Mutations in an antibody Fv directed at a Comamonas Rap1a domain protein

The target was a Rap1a immunity protein domain-containing protein from Comamonas.

Target sequence: MKTFISILMLLACGAVAAQPAPKLNERLLRAALEDSLKDADSAKFKNIRYKPSEVGLWKMCGQVNAKNGYGAYSGFERFIGFAIKNQGEPLQYLVLSIGEAAESLCAKDGLN

Starting heavy chain (HC) and light chain (LC) variable domains, each numbered sequentially: VH: EVQLQQSGPELVKPGASVKISCKASGYTFTQFRMNWMKQSPEKSLEWIGEIDPENGETTDNQKFKAKATLTVDKSSSTAYMQLKSLTSEDSAVYYCARGLGSYWGQGTSVTVSS VL: DIVLTQSPASLAVSLGQRATISCRASESNKLFKNKAHQWYQQKPGQPPKVLIYATKILKSGVPARFSGSGSGTDFSLNIHPVEEDDIAMYFCQQDGVDSRTFGGGTKLEIK

All structures and effects on binding were computed predictions, not measurements.

The first mutant combined HC F32Y with LC L31Y and was predicted to be beneficial. The starting antibody had no well-defined binding mode, whereas the mutant settled into one. HC Tyr32, in CDR-H1, lay against target Ala18, Pro52, Ser53 and Glu54, and LC Tyr31, in CDR-L1, covered Ala101 on a target helix. Tyrosine offers both a ring and a hydroxyl, which may suit the partly polar surface around target Pro52, although either mutation could have supplied the gain. This mutant became the parent sequence.

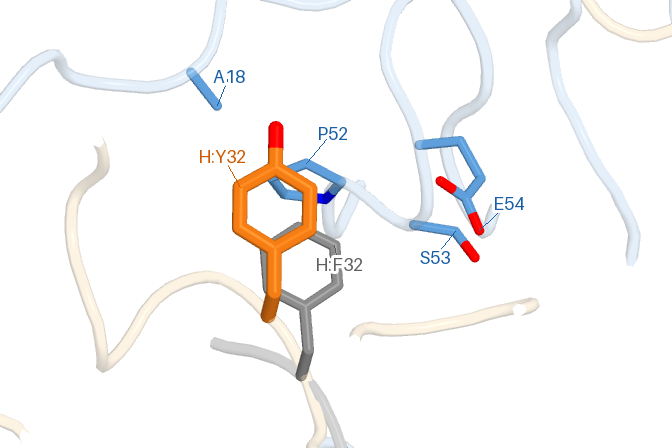
HC F32Y beside target Ala18, Pro52, Ser53 and Glu54, with the old side chain in gray, the new one in orange and target residues in blue. In every panel, a dashed line is a polar contact in that particular model; only those that persist from model to model count as bonds in the text.

Pairing HC R98Y with LC K35W was predicted to be deleterious. HC Arg98, in CDR-H3, had only grazed target Glu54 and Val55. LC Lys35, in CDR-L1, had formed a salt bridge with target Asp35, rested on Leu94 and Leu96, and hydrogen-bonded to the Val95 backbone. Tryptophan cannot reproduce a flexible chain with a charged tip, which may be why the mutant could not be placed reliably. The parent sequence was kept.

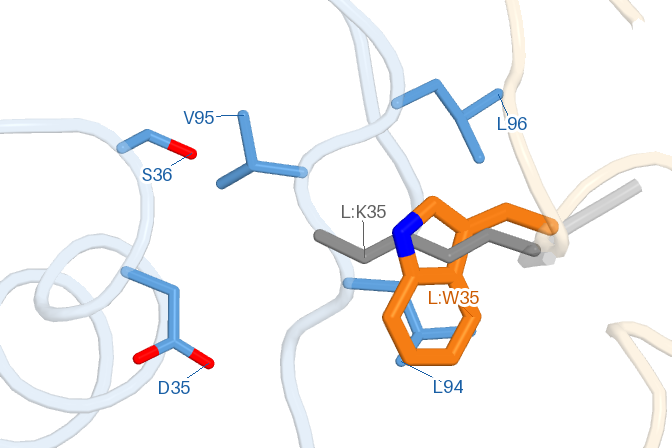
LC K35W with target Asp35, Leu94, Val95 and Leu96.

For HC Y32L with LC Y53Q, the predicted effect was strongly deleterious, and again no reliable complex emerged. The mutations removed the ring lying along target Pro52 to Glu54 and a framework ring that touched target Leu57. Losing these broad packing surfaces was a plausible cause, and neither mutation was retained.

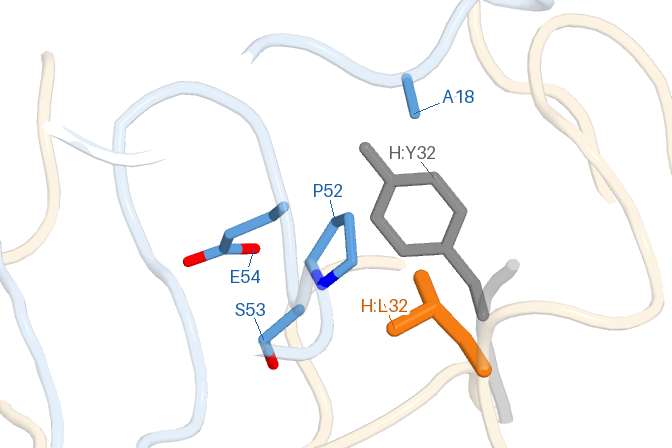
HC Y32L with target Ala18, Pro52, Ser53 and Glu54.

Two CDR-H3 mutations, HC G99E and HC S102A, were together predicted to be strongly beneficial. Where HC Gly99 had scarcely reached the target, glutamate formed salt bridges with target Lys51 and Lys59, though it also approached the like-charged Asp109. HC Ala102 gave up the serine's hydrogen bond to target Glu54. The antibody shifted, so that HC Tyr32 exchanged packing against target Ser53 and Glu54 for contact with Lys51 and a hydrogen bond to the Pro52 backbone. Target Lys51 also lost its salt bridge to HC Asp52 and gained a hydrogen bond to the backbone of HC Gln31. Placing a carboxylate by the lysines probably outweighed the losses. Both mutations entered the parent sequence.

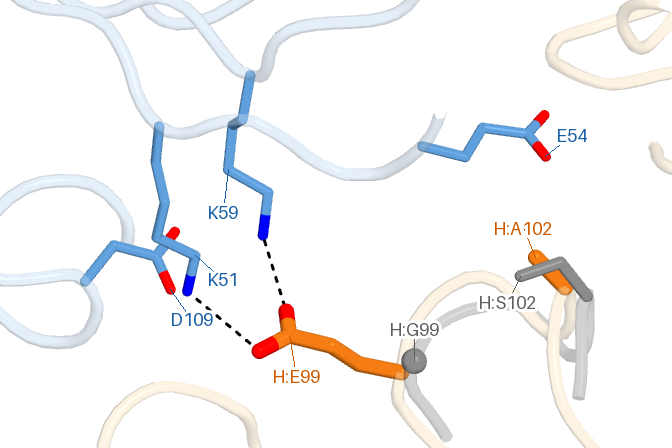
HC G99E and HC S102A with target Lys51, Glu54, Lys59 and Asp109, the earlier antibody being superimposed on the mutant's pose.

The mutant carrying HC Y103W and LC Y53I was predicted to be deleterious and was set aside. LC Tyr53 had packed against target Glu54 and Leu57 and hydrogen-bonded to the glutamate, but isoleucine kept only the leucine contact. HC residue 103, in CDR-H3, stayed peripheral with either ring. The weakened hold on target Glu54 therefore seemed the likelier cause. Elsewhere, target Lys108 gained a salt bridge to HC Glu50 but came near the positive HC Arg33.

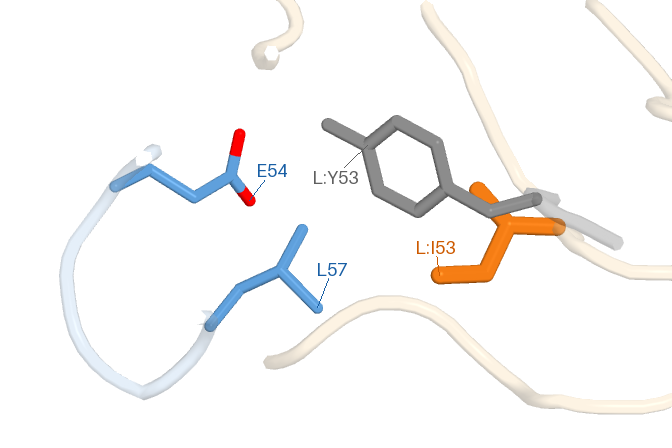
LC Y53I with target Glu54 and Leu57.

HC R33Y and LC F32L were jointly predicted to be strongly deleterious. HC Arg33, in CDR-H1, had paired with target Asp109 despite the nearby positive charge of Lys59. LC Phe32, in CDR-L1, had spanned target Leu96 and Ser97 on a strand and Leu105 on a helix. With both the charge and the ring gone, the mutant had no dependable binding mode, and the parent sequence stood.

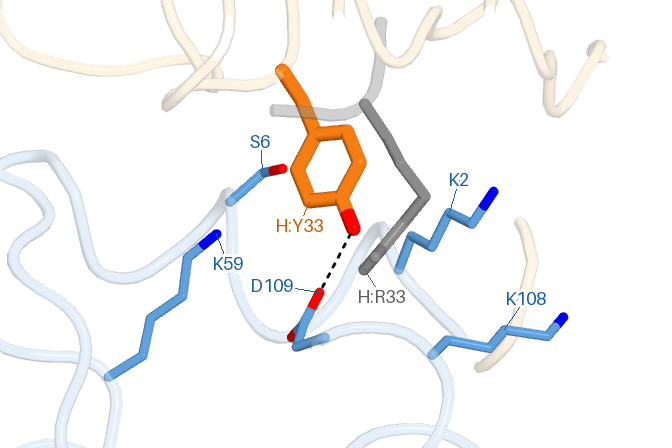
HC R33Y with target Lys59, Lys108 and Asp109.

Combining LC Y31V with LC F32L also gave a strongly deleterious prediction. LC Val31 merely brushed target Ala101, which tyrosine had covered, while LC Leu32 held target Leu96 but lost Ser97 and Leu105. Both replacements were hydrophobic, suggesting that this patch required reach as well as nonpolar character. Neither was kept.

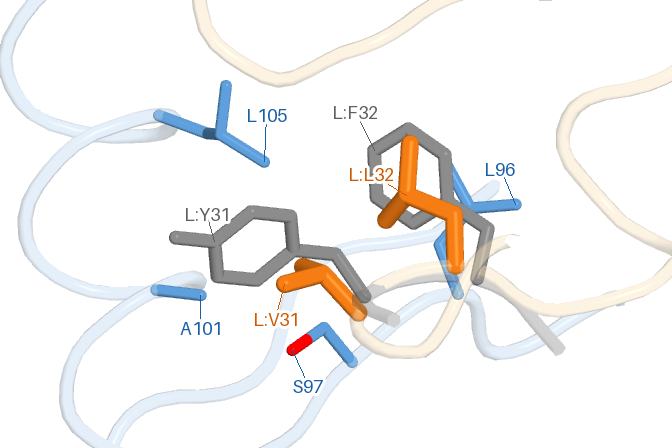
LC Y31V and LC F32L with target Leu96, Ser97, Ala101 and Leu105.

When HC Y32W accompanied LC F32L, the mutant was predicted to be strongly deleterious and was dropped. It could not be positioned with confidence. The larger indole may have fitted poorly where HC Tyr32 had met target Lys51 and Pro52 and bonded to the Pro52 backbone. However, every mutant containing LC F32L had fared badly, so the tryptophan's own effect remained uncertain.

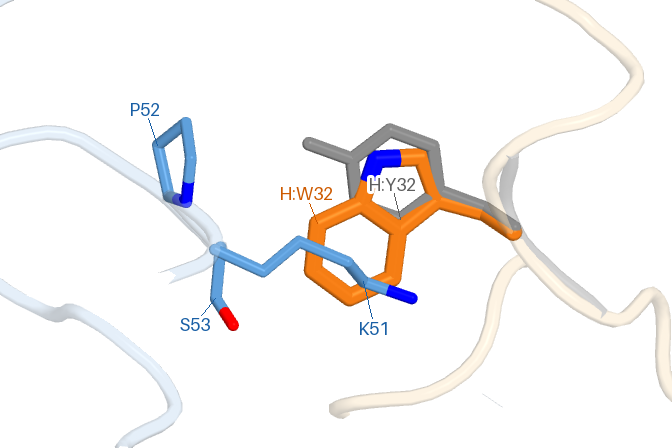
HC Y32W, superimposed on the parent's pose, with target Lys51, Pro52 and Ser53.

LC H37I together with LC K59R was predicted to be beneficial. LC residue 37, in CDR-L1, made no persistent target contact as histidine or isoleucine. In CDR-L2, LC Lys59 had packed against target Glu54 and formed a salt bridge with it, whereas arginine found no lasting partner on the target. The contacts thus did not explain the gain. Both mutations were carried into the parent sequence.

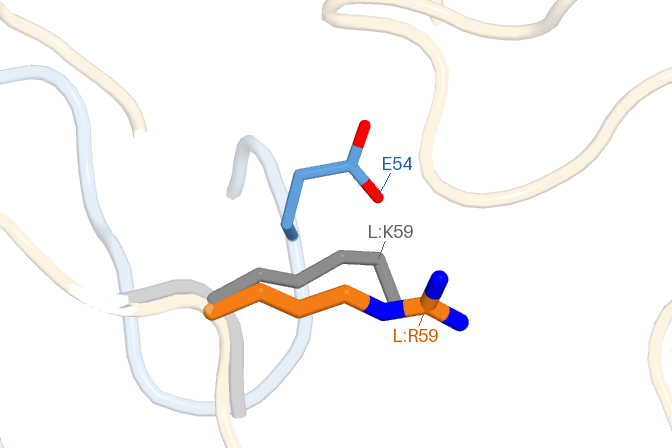
LC K59R with target Glu54.

The prediction for HC R33H with LC V97Y was deleterious. HC Arg33 had formed a salt bridge with target Asp109 and a hydrogen bond to the Lys108 backbone, and the shorter, largely uncharged histidine hardly reached either. In CDR-L3, LC Tyr97 kept the valine's contact with target Leu105 and added Ala101 and Ser104. The wider packing apparently did not offset the lost polar bonds, and the parent sequence was unchanged.

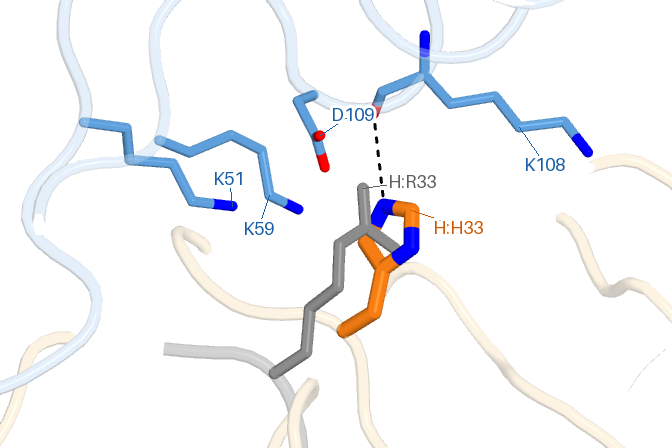
HC R33H with target Lys51, Lys59, Lys108 and Asp109.

Introducing HC T59Y and HC R98N was predicted to be deleterious. HC Tyr59, in CDR-H2, lay against target Lys108, which threonine had only skimmed. In this parent sequence, however, HC Arg98 formed a salt bridge with target Glu54, and asparagine made no stable contact in its place. The ion pair was probably worth more than the added packing, and the mutant was not pursued.

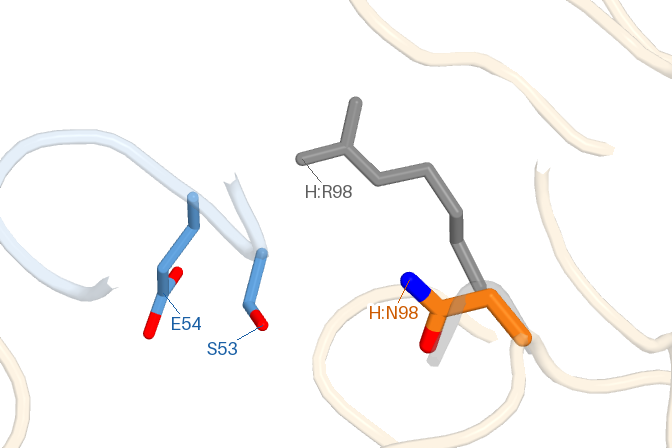
HC R98N with target Ser53 and Glu54.

LC Y31M combined with LC Y53W was predicted to be neutral. Methionine preserved the contact with target Ala101, and tryptophan those with target Glu54 and Leu57. HC Tyr32 gained a hydrogen bond to the target Ser53 backbone, and HC Arg33 no longer lay close to target Lys51. Both mutated sites appeared to tolerate another large side chain that maintained the packing, but with no clear advantage the parent sequence was retained.

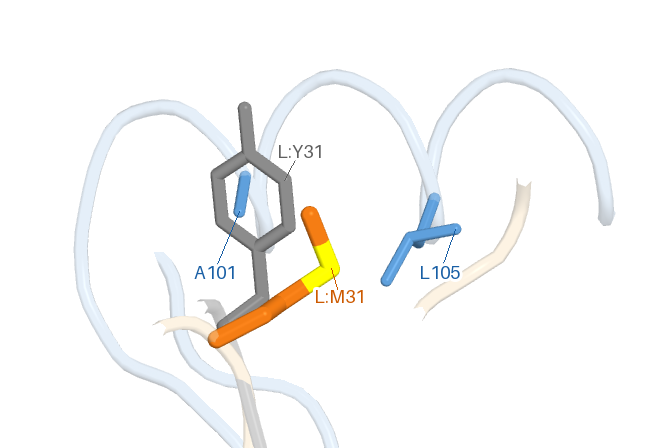
LC Y31M with target Ala101 and Leu105.

A mutant bearing LC Y31V and LC F32Q was predicted to be strongly deleterious. LC Val31 made a backbone hydrogen bond with target Ser97 but no longer covered Ala101. LC Gln32 kept only a glancing contact with target Leu96, where phenylalanine had spread across Leu96, Ser97 and Leu105. A polar amide was presumably a poor match for these leucines, and both mutations were discarded.

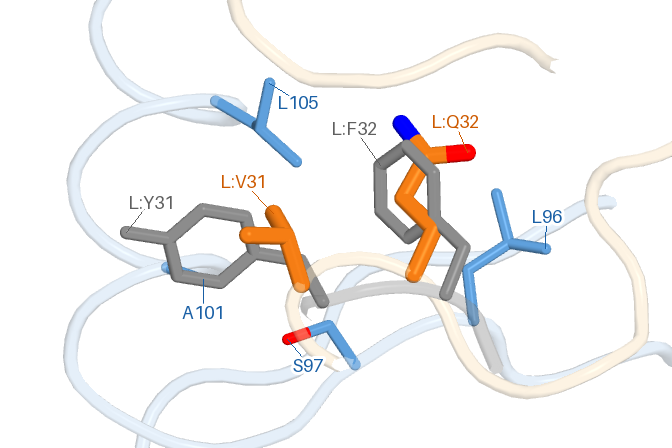
LC Y31V and LC F32Q with target Leu96, Ser97, Ala101 and Leu105.

With HC R33S and HC T59Q, the predicted effect was again strongly deleterious. HC Ser33 lost the arginine's bonds to target Asp109 and the Lys108 backbone, probably because it was short and uncharged. HC Gln59 remained as marginal as threonine, and LC Arg100 came near the like charge of target Lys108. The parent sequence was left as it was.

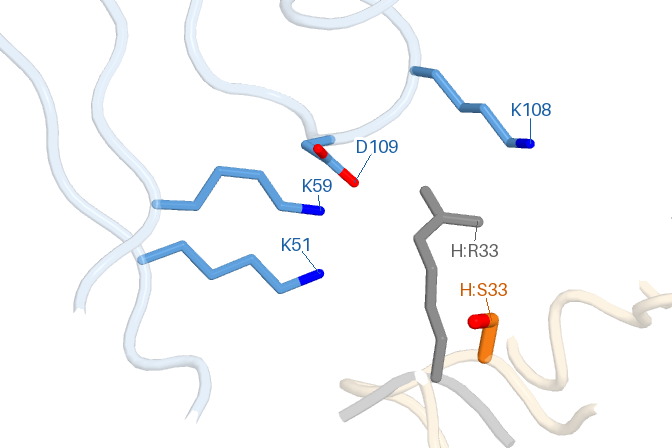
HC R33S with target Lys51, Lys59, Lys108 and Asp109.

The CDR-H1 pair HC Q31E and HC R33H was predicted to be deleterious and was not adopted. HC Gln31 had lightly touched target Lys51, and glutamate made a backbone hydrogen bond there without forming a salt bridge. HC His33 only grazed target Lys51, Lys108 and Asp109. Removing arginine relieved its closeness to the target lysines, but its bonds to target Lys108 and Asp109 seemed to matter more.

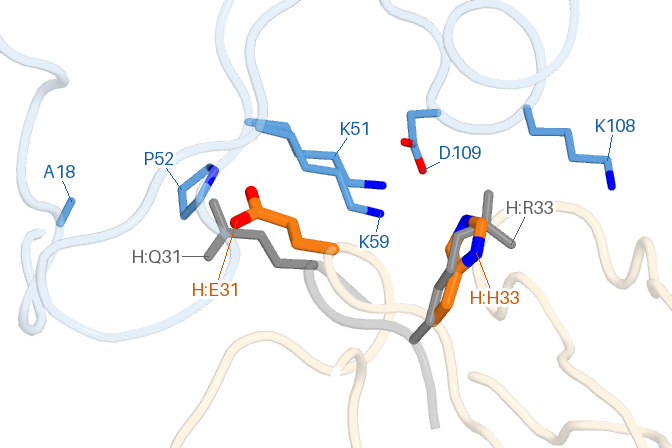
HC Q31E and HC R33H with target Lys51, Pro52, Lys59, Lys108 and Asp109.

HC R98A with LC Y53F yielded a deleterious prediction. Alanine abolished the salt bridge to target Glu54. LC Phe53 also left that glutamate, keeping target Leu57 and adding Phe82 and Ile84, while LC Ile57 lost its contact with target Ile84. A new backbone hydrogen bond from LC Tyr31 to target Ser97 and a salt bridge from LC Asp98 to target Lys108 apparently failed to compensate for releasing the glutamate. The parent sequence was kept.

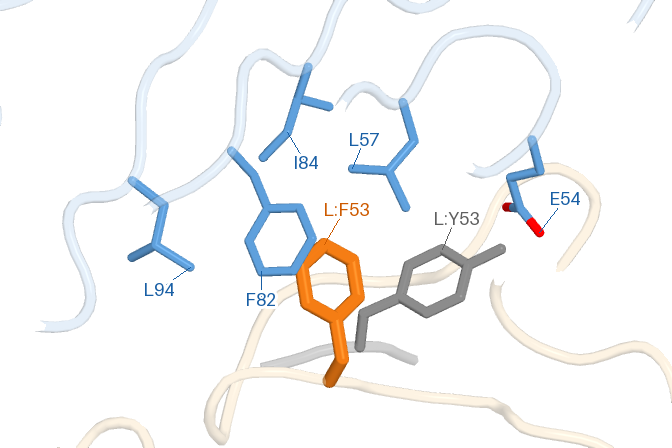
LC Y53F with target Glu54, Leu57, Phe82, Ile84 and Leu94.

The best design overall carried HC F32Y, G99E and S102A with LC L31Y, H37I and K59R. It had a confidently modelled interface and was predicted to be a large improvement on the starting antibody.

Its sequence was: VH: EVQLQQSGPELVKPGASVKISCKASGYTFTQYRMNWMKQSPEKSLEWIGEIDPENGETTDNQKFKAKATLTVDKSSSTAYMQLKSLTSEDSAVYYCARELGAYWGQGTSVTVSS VL: DIVLTQSPASLAVSLGQRATISCRASESNKYFKNKAIQWYQQKPGQPPKVLIYATKILRSGVPARFSGSGSGTDFSLNIHPVEEDDIAMYFCQQDGVDSRTFGGGTKLEIK

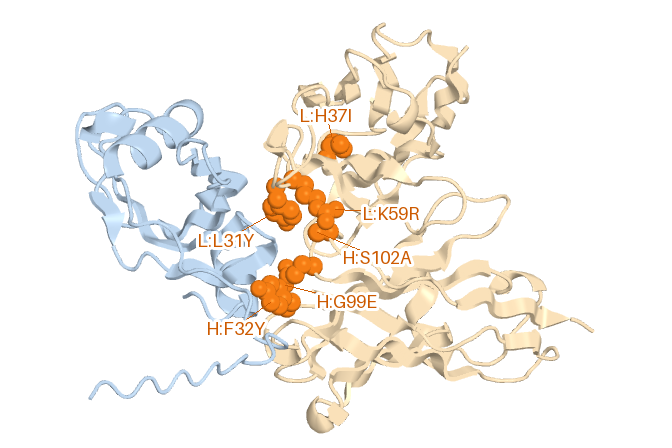
The whole final complex, with the target in pale blue, the antibody in pale orange and side chains that differ from the start as orange spheres.

On the charged part of this target, the predictions favored complementary side chains long enough to reach their partners: HC Glu99 for target Lys59, HC Arg98 for target Glu54, and HC Arg33 for target Asp109 and the Lys108 backbone. Around these, HC Tyr32 covered target Pro52 and Ser53, HC Ala102 met target Glu54, and tyrosine or tryptophan at LC position 53 spanned target Glu54 and Leu57.

On the nonpolar part, they favored the ring of LC Phe32 across target Leu96, Ser97 and Leu105, and a long side chain, tyrosine or methionine, at LC position 31 over target Ala101. LC Lys35 lay along target Leu94 and Leu96 while bonding to the Val95 backbone. Further packing came from HC Leu100 on target Phe82, LC Ile57 on target Ile84 and Leu94, and LC Val97 on target Leu105.

Because mutations were always paired, individual contributions remained inferences. With that reservation, the predictions argued against replacing HC Arg33 or HC Arg98, shrinking the CDR-L1 aromatic residues, or giving up contact with target Glu54, even in exchange for more packing elsewhere.